# Antibody Fv variants against a HEAT repeat domain-containing protein

Target, a HEAT repeat domain-containing protein: MPASPSDHLLQFFAYDHLPEPLATVSSGFAELAHGLVETMESGPELTVALRKLLEAKDCAVRHAVATRFGKRD

Starting Fv, with heavy (HC) and light (LC) chains each numbered sequentially: VH: QVQLVQSGAEVKKPGSSVKVSCKASGYRFDYYAINWVRQAPGQGLEWIGQIITLNDKTNYNAKFQGRVTITVDKSTTTAYMELSSLRSEDTAVYFCAGDFSVTMPSYLEYWGQGTTVTVSS VL: DIQMTQSPSSLSASVGDRVTITCKASQDIVFIVAWYQQKPGKAPKFLIYYADFLEWGVPDRFSGSGSGTDFTLTISSLQPEDFATYFCQQGFSLPVTFGQGTKLEIK

Computed backbone of the complex, before any changes:
Amino acid sequence: MPASPSDHLLQFFAYDHLPEPLATVSSGFAELAHGLVETMESGPELTVALRKLLEAKDCAVRHAVATRFGKRD
Amino acid sequence: QVQLVQSGAEVKKPGSSVKVSCKASGYRFDYYAINWVRQAPGQGLEWIGQIITLNDKTNYNAKFQGRVTITVDKSTTTAYMELSSLRSEDTAVYFCAGDFSVTMPSYLEYWGQGTTVTVSS
Amino acid sequence: DIQMTQSPSSLSASVGDRVTITCKASQDIVFIVAWYQQKPGKAPKFLIYYADFLEWGVPDRFSGSGSGTDFTLTISSLQPEDFATYFCQQGFSLPVTFGQGTKLEIK
Repeated sequence: MPASPSDHLLQFFAYDHLPEPLATVSSGFAELAHGLVETMESGPELTVALRKLLEAKDCAVRHAVATRFGKRD
Repeated sequence: QVQLVQSGAEVKKPGSSVKVSCKASGYRFDYYAINWVRQAPGQGLEWIGQIITLNDKTNYNAKFQGRVTITVDKSTTTAYMELSSLRSEDTAVYFCAGDFSVTMPSYLEYWGQGTTVTVSS
Repeated sequence: DIQMTQSPSSLSASVGDRVTITCKASQDIVFIVAWYQQKPGKAPKFLIYYADFLEWGVPDRFSGSGSGTDFTLTISSLQPEDFATYFCQQGFSLPVTFGQGTKLEIK
């Protein structure tokens, strides 16, 4: 059966390719995303919620990279 | 600040191989996937494959499977794409492009200047 | 493989015009689309990701929209430096695929 848009978005929360501490940062977002999909009916608002969560995860991980490994770190 | 600098133009005969390099600077190399994309004269963009620099995992477009090898040298922060059994239709500009493999999905944020490969007899 | 089909393949417009370029995916890709600008002899330049999120430094006359299979790039007031070819790209699944490009010519 075709998966919902919410199910397809879960793949983008994978973090096993990340080194620590980035994997830990990303894993919190992954846990929440999976929890929402598992406990809520799919629908447009859940898709929007997952999109916003994905954007937040990307920002958090990129921020950790910039501040820990940039010139001033 | 992120820079991808590629090796120079190549002229090759059919049946030979070419190896293009892509030197990265200005970021932690182990946090990126390096993608290779080509563009034949007057044509669109075609993805060849990628390497995830942290664990050397490669993903290739099936069209090139068996003819392409993508590698990385972490000590020099350089990625390589080798294409074998060259044909005239492999004539193209070959780009390397980096994405943050720390974020998914794949978007090609930084691009090298391109390397022209001409295959002619 | 997911096909990305752009239309139109080329168009001509005047400075100040509003232009719209469309991209259609062969399957539902939610919002996992990027847009690139390429000028002759240059590498593509990253403009938009997640269908509508502008990369830092991209002028706000550029905007994106769409979800599912239908996506749009809009330039609200065309400038002379916007002469280029534009590509959409899906990042939903491997292999990464691009639209065939839309060549925008400025009159």

All structures and binding changes described here are computed predictions, not measurements.

## 1. HC p.Thr103Val and LC p.Asp52Tyr

In the starting design, the first reference, HC Thr103 (CDR-H3) only grazes target Lys57 and Asp58, while LC Asp52 (CDR-L2) forms a salt bridge with target Arg51. Replacing them with valine and tyrosine is expected to leave binding about level, so the reference stands. Val103 packs against target Val61 and Tyr52 against Arg51. This packing may offset the loss of the salt bridge and of a backbone hydrogen bond between LC Tyr50 and Arg51.

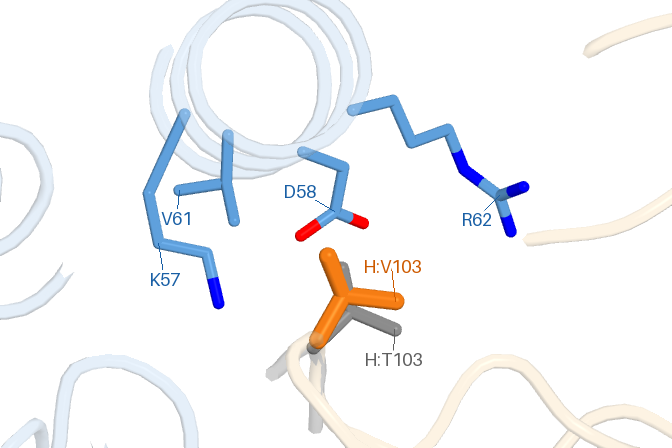
HC p.Thr103Val beside target Lys57, Asp58, Val61 and Arg62, with the old side chain gray, the new one orange and the target blue. Dashes in these pictures mark polar contacts in a single prediction; the description keeps to bonds found in a majority of the models.

## 2. HC p.Phe100Tyr and LC p.Tyr50Trp

HC Phe100 (CDR-H3) rests on target Arg62. LC Tyr50 (CDR-L2) lies against target Leu54 and Glu55 and hydrogen-bonds to Asp58 and, through a backbone bond, to Arg51. The two aromatic swaps are predicted to make little difference and are not kept. Tyr100 also reaches target Val65, while Trp50 trades the Asp58 hydrogen bond for packing. Both rings probably do much the same work as their predecessors.

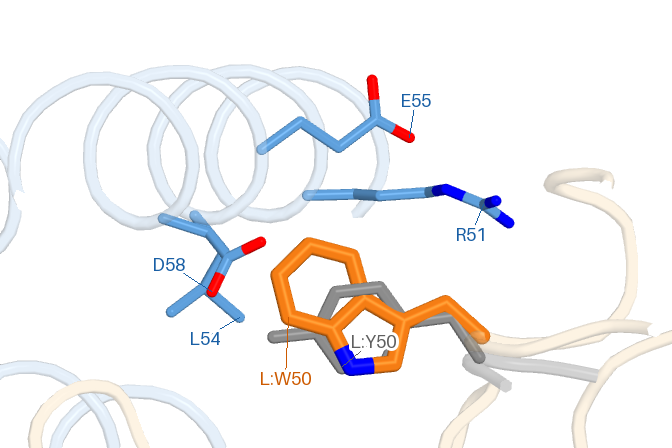
LC p.Tyr50Trp with target Arg51, Leu54, Glu55 and Asp58.

## 3. HC p.Ala33Gly and HC p.Thr103Ser

Each change removes a methyl group, one from HC Ala33 (CDR-H1), which has no stable target contact, and one from HC Thr103, at the edge of target Lys57 and Asp58. The pair is expected to help and becomes the reference. Gly33 remains out of contact, but Ser103 makes backbone and side-chain hydrogen bonds with Lys57, and LC Phe92 gains a backbone hydrogen bond to target Gln11. An unbranched side chain may approach the helix more easily, although neither change is tested alone.

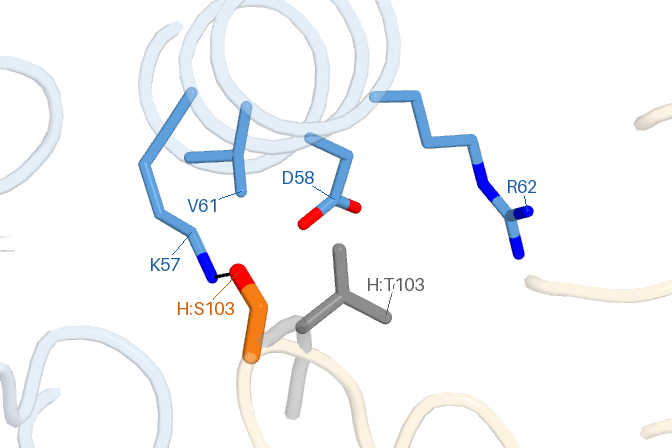
HC p.Thr103Ser with target Lys57, Asp58, Val61 and Arg62.

## 4. LC p.Phe31Tyr

This change adds a hydroxyl to LC Phe31 (CDR-L1), whose ring sits among target Leu9, Arg51 and Leu54. It is expected to hurt badly and is discarded. The variant has no reliable modelled pose, so its contacts are unknown. A hydroxyl may be too bulky, or too costly to bury, between the two leucines.

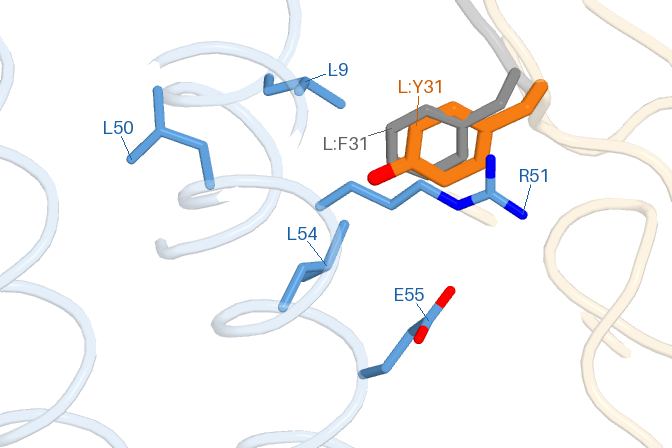
LC p.Phe31Tyr with target Leu9, Arg51 and Leu54.

## 5. LC p.Tyr50Gln

Glutamine replaces LC Tyr50, which covers target Leu54, Glu55 and Asp58 and hydrogen-bonds to Arg51 and Asp58. The change is expected to hurt, and tyrosine stays. No dependable pose emerges. Since tryptophan is tolerated here in variant 2, a broad ring across the helix probably matters more than hydrogen-bonding ability alone.

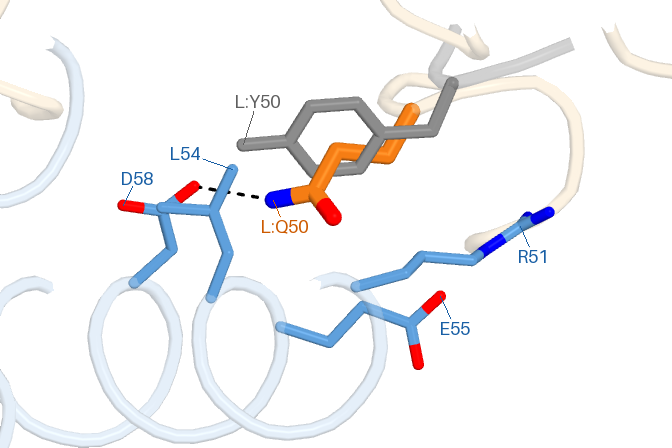
LC p.Tyr50Gln with target Arg51, Leu54, Glu55 and Asp58.

## 6. LC p.Phe31Tyr and LC p.Phe92Asn

Tyrosine again replaces LC Phe31 beside target Leu9, Arg51 and Leu54. Asparagine replaces LC Phe92 (CDR-L3), which touches target His8 and has the backbone hydrogen bond to Gln11. Together they are expected to hurt severely and are dropped. The pose is uncertain, and because Tyr31 alone is so damaging, the effect of Asn92 cannot be judged.

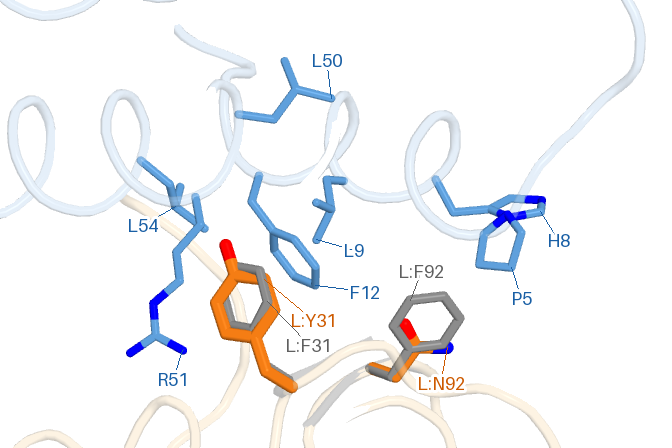
LC p.Phe31Tyr and p.Phe92Asn, laid onto the reference pose, with target His8, Leu9, Phe12 and Leu54.

## 7. LC p.Phe31Lys and LC p.Tyr50Phe

Lysine takes the place of LC Phe31 against target Leu9, Arg51 and Leu54, while LC Tyr50 loses the hydroxyl available to target Asp58. A large loss of binding is expected, and the reference is retained. The model cannot place this variant with confidence. A positive charge among leucines and next to an arginine is a plausible cause, but losing the hydroxyl may contribute.

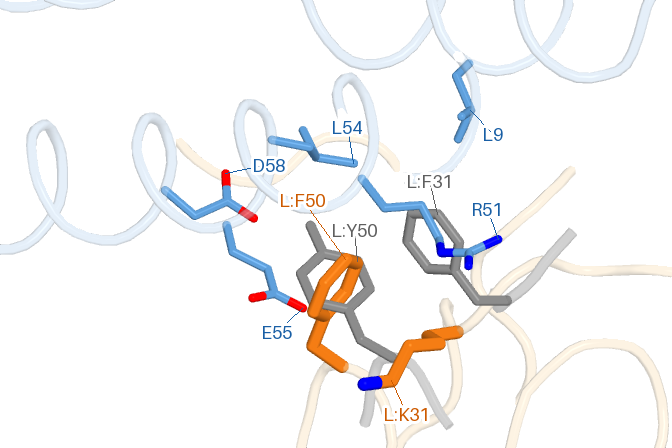
LC p.Phe31Lys and p.Tyr50Phe with target Leu9, Arg51, Leu54 and Asp58.

## 8. LC p.Asp52His

Histidine replaces LC Asp52, the salt-bridge partner of target Arg51. The change is expected to be neutral and is not adopted. His52 packs against Arg51 and hydrogen-bonds to both it and target Glu55, while the backbone hydrogen bonds involving LC Tyr50 and Phe92 disappear. As in variant 1, other contacts appear able to stand in for the salt bridge.

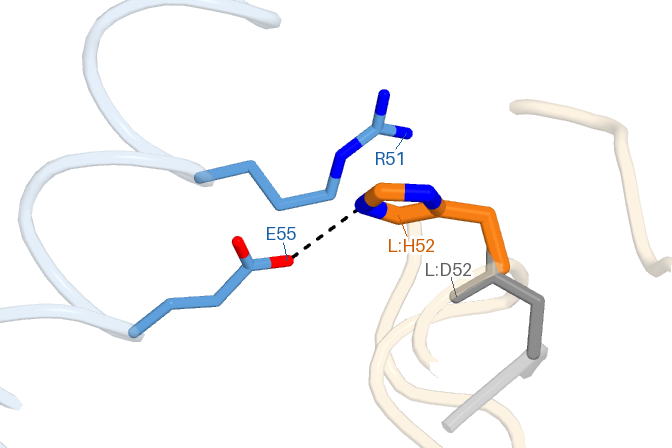
LC p.Asp52His with target Arg51 and Glu55.

## 9. HC p.Asn55Ile

HC Asn55 (CDR-H2) makes no lasting contact with the target. Isoleucine here is expected to help, and the variant becomes the reference. Ile55 packs against His17 in a target loop, taking over that contact from HC Leu54. A branched nonpolar side chain probably covers the histidine ring better than a polar amide can.

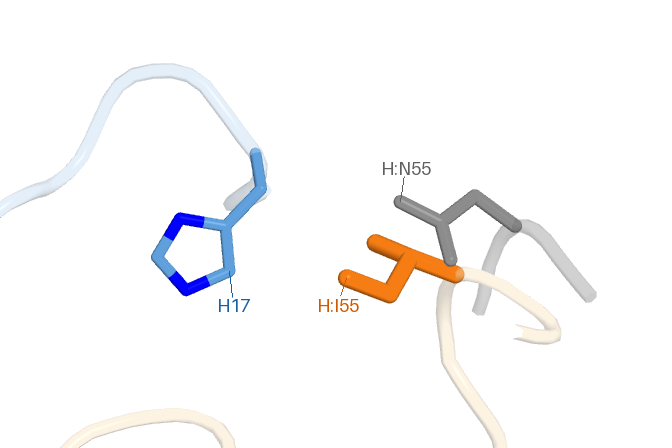
HC p.Asn55Ile with target His17.

## 10. HC p.Tyr32Gly and HC p.Ile55Phe

HC Tyr32 (CDR-H1), which hydrogen-bonds to target Arg62, loses its side chain, and phenylalanine replaces HC Ile55 against target His17. This combination is expected to hurt greatly and is rejected. No trustworthy pose is found. Glycine could loosen CDR-H1, or the larger ring could crowd His17, but the two effects cannot be separated.

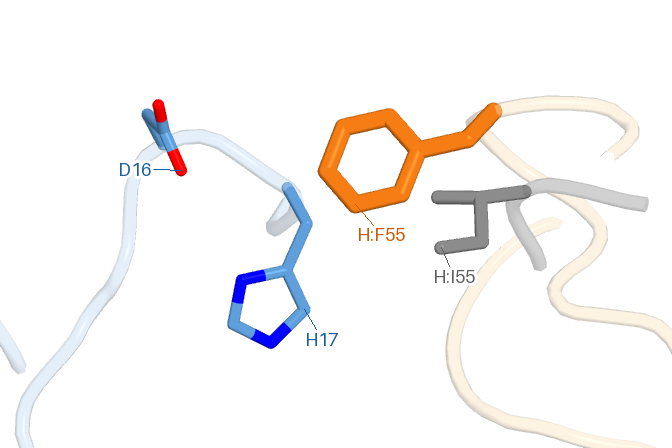
HC p.Ile55Phe with target Asp16 and His17.

## 11. LC p.Phe31Gln

In the current reference, LC Phe31 contacts target Leu9, Thr47, Arg51 and Leu54. Glutamine in its place is expected to hurt, so phenylalanine remains. Gln31 packs against and hydrogen-bonds to Arg51 but loses the other three partners. The new bond apparently does not repay the lost hydrophobic packing, which fits the poor results with tyrosine and lysine, both also more polar than phenylalanine.

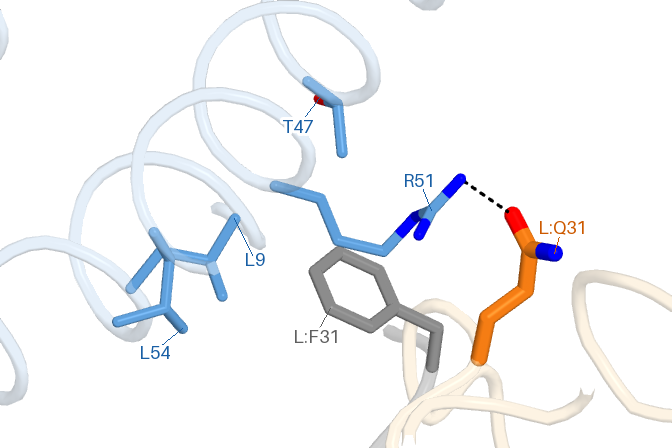
LC p.Phe31Gln with target Leu9, Thr47, Arg51 and Leu54.

## 12. HC p.Glu109Asp and LC p.Ile32Asn

One change shortens HC Glu109 (CDR-H3), which forms a salt bridge with target Arg62. The other puts an amide in place of LC Ile32 (CDR-L1), against target Leu9 and Phe12. The pair is expected to hurt substantially and is set aside. With no reliable pose, the cause is open: aspartate may fall short of Arg62, asparagine may suit the nonpolar patch poorly, or both.

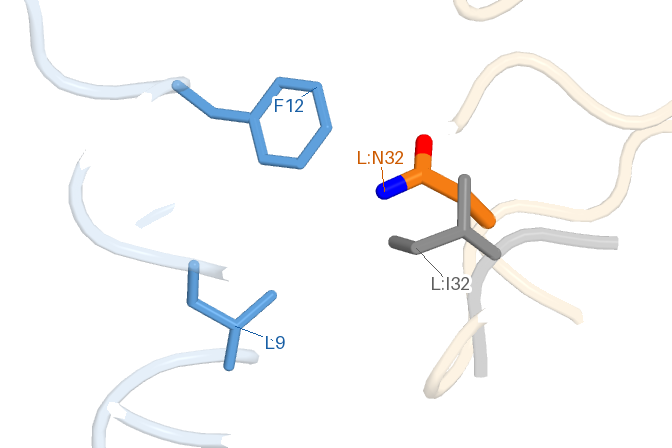
LC p.Ile32Asn with target Leu9 and Phe12.

## 13. HC p.Ser103Asp

Aspartate replaces HC Ser103, which hydrogen-bonds to target Lys57. The change is expected to hurt sharply, and serine is kept. Asp103 does form a salt bridge with Lys57 and a hydrogen bond with target His17. However, the backbone bond to Lys57 is lost, as are the contacts of HC Tyr31, Tyr32 and Phe100 with target Leu22, Arg62 and Val61, respectively. Accommodating a carboxylate near target Asp58 may cost more than the salt bridge returns.

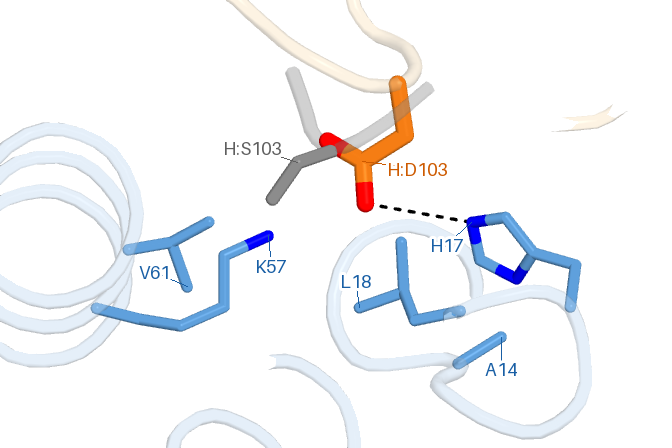
HC p.Ser103Asp with target His17, Leu18, Lys57 and Val61.

## 14. LC p.Phe31Tyr and LC p.Tyr50Gly

Tyrosine at LC position 31 is now paired with glycine at LC position 50; both original rings rest on target Leu54. The variant is expected to hurt heavily and is not carried forward. Tyr31 keeps target Leu9 and Arg51 but leaves Thr47 and Leu54, and Gly50 retains only the backbone bond to Arg51. Neither residue now covers Leu54, so removing the neighboring ring does not appear to rescue Tyr31.

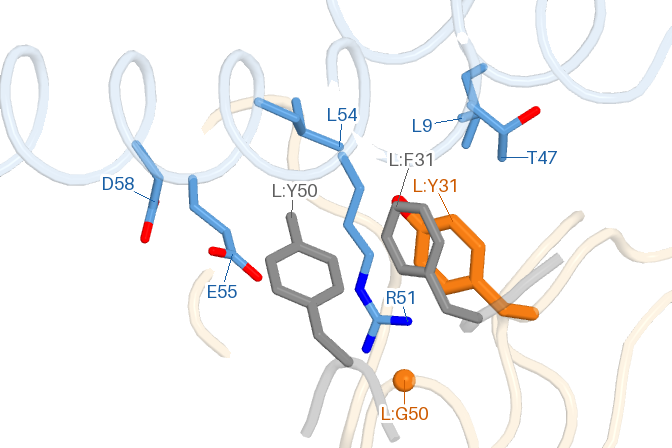
LC p.Phe31Tyr and p.Tyr50Gly with target Leu9, Arg51, Leu54 and Asp58.

## 15. HC p.Leu54Glu

HC Leu54 (CDR-H2) lies against Pro19 in the target loop. Introducing glutamate is expected to hurt considerably, and the reference holds. Glu54 touches Pro19 and target His17 but gains no salt bridge. Elsewhere, hydrogen bonds to target Lys57, Arg62 and Phe69 are lost, and LC Asp52 sits close to the like-charged target Glu55. An unpaired charge against this loop may unsettle the wider interface.

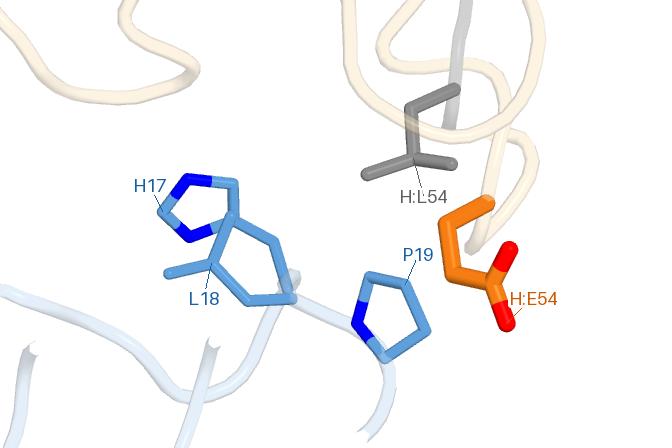
HC p.Leu54Glu with target His17, Leu18 and Pro19.

## 16. LC p.Phe31Tyr and LC p.Tyr50Ile

Tyrosine replaces LC Phe31 beside target Leu9 and Leu54, while isoleucine replaces LC Tyr50 over target Leu54, Glu55 and Asp58. These changes are expected to hurt markedly, and neither is kept. The binding pose is unresolved. Tyr31 could account for the loss by itself, so little is learned about Ile50.

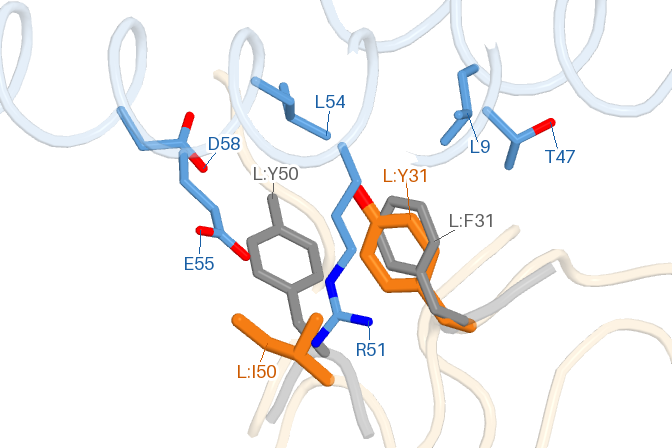
LC p.Phe31Tyr and p.Tyr50Ile with target Leu9, Arg51, Leu54 and Asp58.

## 17. HC p.Leu54Asp

Aspartate replaces HC Leu54 at its contact with target Pro19. It is expected to hurt a great deal, and leucine stays. The pose shifts, leaving Asp54 only brushing target His17, Leu18 and Pro19, and heavy-chain hydrogen bonds to His17, Arg62 and Phe69 vanish. Together with variant 15, this suggests that the largely nonpolar loop surface disfavors a carboxylate of either length.

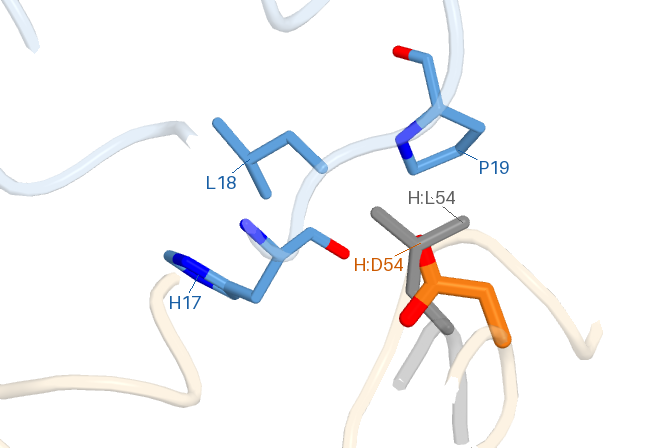
HC p.Leu54Asp with target His17, Leu18 and Pro19, the reference binder laid onto the new pose.

## 18. HC p.Pro105Ser and LC p.Phe53Lys

Serine replaces HC Pro105 (CDR-H3), which rests on target Phe12, and lysine replaces LC Phe53 (CDR-L2), which rests on target Glu55. The pair is expected to help greatly and becomes the reference. Ser105 has no persistent contact, but its HC neighbors gain some: Ser101 makes a backbone hydrogen bond with target His17, Val102 reaches Leu22, and Ser103 hydrogen-bonds to Asp58. HC Arg28 lets go of target Phe69, and HC Tyr32 loses its bond to Arg62.

Removing the proline may let CDR-H3 settle more closely. Lys53 still packs against Glu55 and may complement its charge, although no salt bridge is modelled. Neither change can be credited alone.

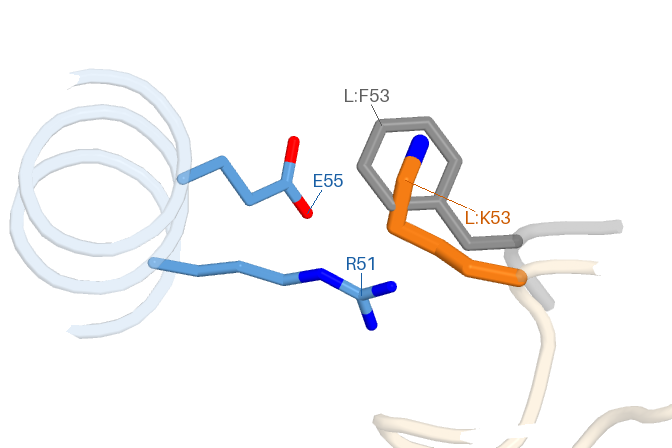
LC p.Phe53Lys with target Arg51 and Glu55.

## Best design and target preferences

Variant 18 is the best design overall, with a confidently modelled interface and predicted binding far better than at the start. It carries HC p.Ala33Gly, p.Asn55Ile, p.Thr103Ser and p.Pro105Ser, together with LC p.Phe53Lys.

Final sequence: VH: QVQLVQSGAEVKKPGSSVKVSCKASGYRFDYYGINWVRQAPGQGLEWIGQIITLIDKTNYNAKFQGRVTITVDKSTTTAYMELSSLRSEDTAVYFCAGDFSVSMSSYLEYWGQGTTVTVSS VL: DIQMTQSPSSLSASVGDRVTITCKASQDIVFIVAWYQQKPGKAPKFLIYYADKLEWGVPDRFSGSGSGTDFTLTISSLQPEDFATYFCQQGFSLPVTFGQGTKLEIK

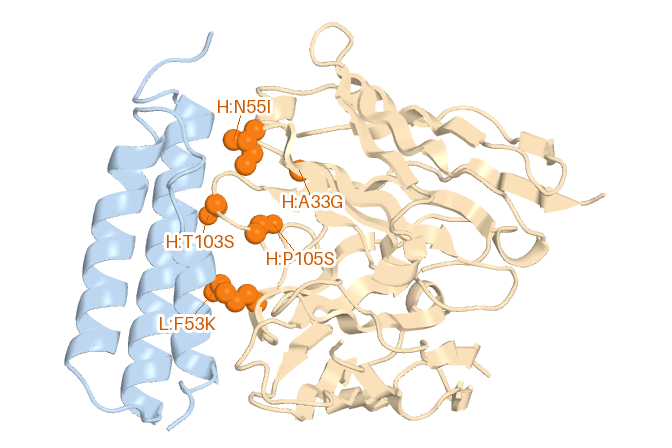
The final complex, with the target pale blue, the binder pale orange and side chains that differ from the start as orange spheres.

On the light chain, the predictions favor nonpolar cover for the target helices: LC Phe31 against Leu9, Arg51 and Leu54, with LC Ile32 retained against Leu9 and Phe12. LC position 50 appears to need a large aromatic, tyrosine or tryptophan, across target Leu54, Glu55 and Asp58. LC position 52 is more permissive, and lysine at LC position 53 is favored when paired with HC Ser105.

On the heavy chain, the predictions favor aliphatic residues at positions 54 and 55, beside the target loop from His17 to Pro19. They also favor a small, neutral hydrogen-bonding residue at HC position 103, facing target Lys57 and Asp58, with serine tested alongside HC Gly33. The best design keeps HC Phe100 against target Val61, Arg62 and Val65, and the salt bridge from HC Glu109 to Arg62.

The predictions disfavor added polarity at LC position 31, even a single hydroxyl, as well as glutamine at LC position 50, either acidic residue at HC position 54 and aspartate at HC position 103. On this target, a new hydrogen bond or salt bridge is not expected to help if it comes at the cost of the surrounding packing.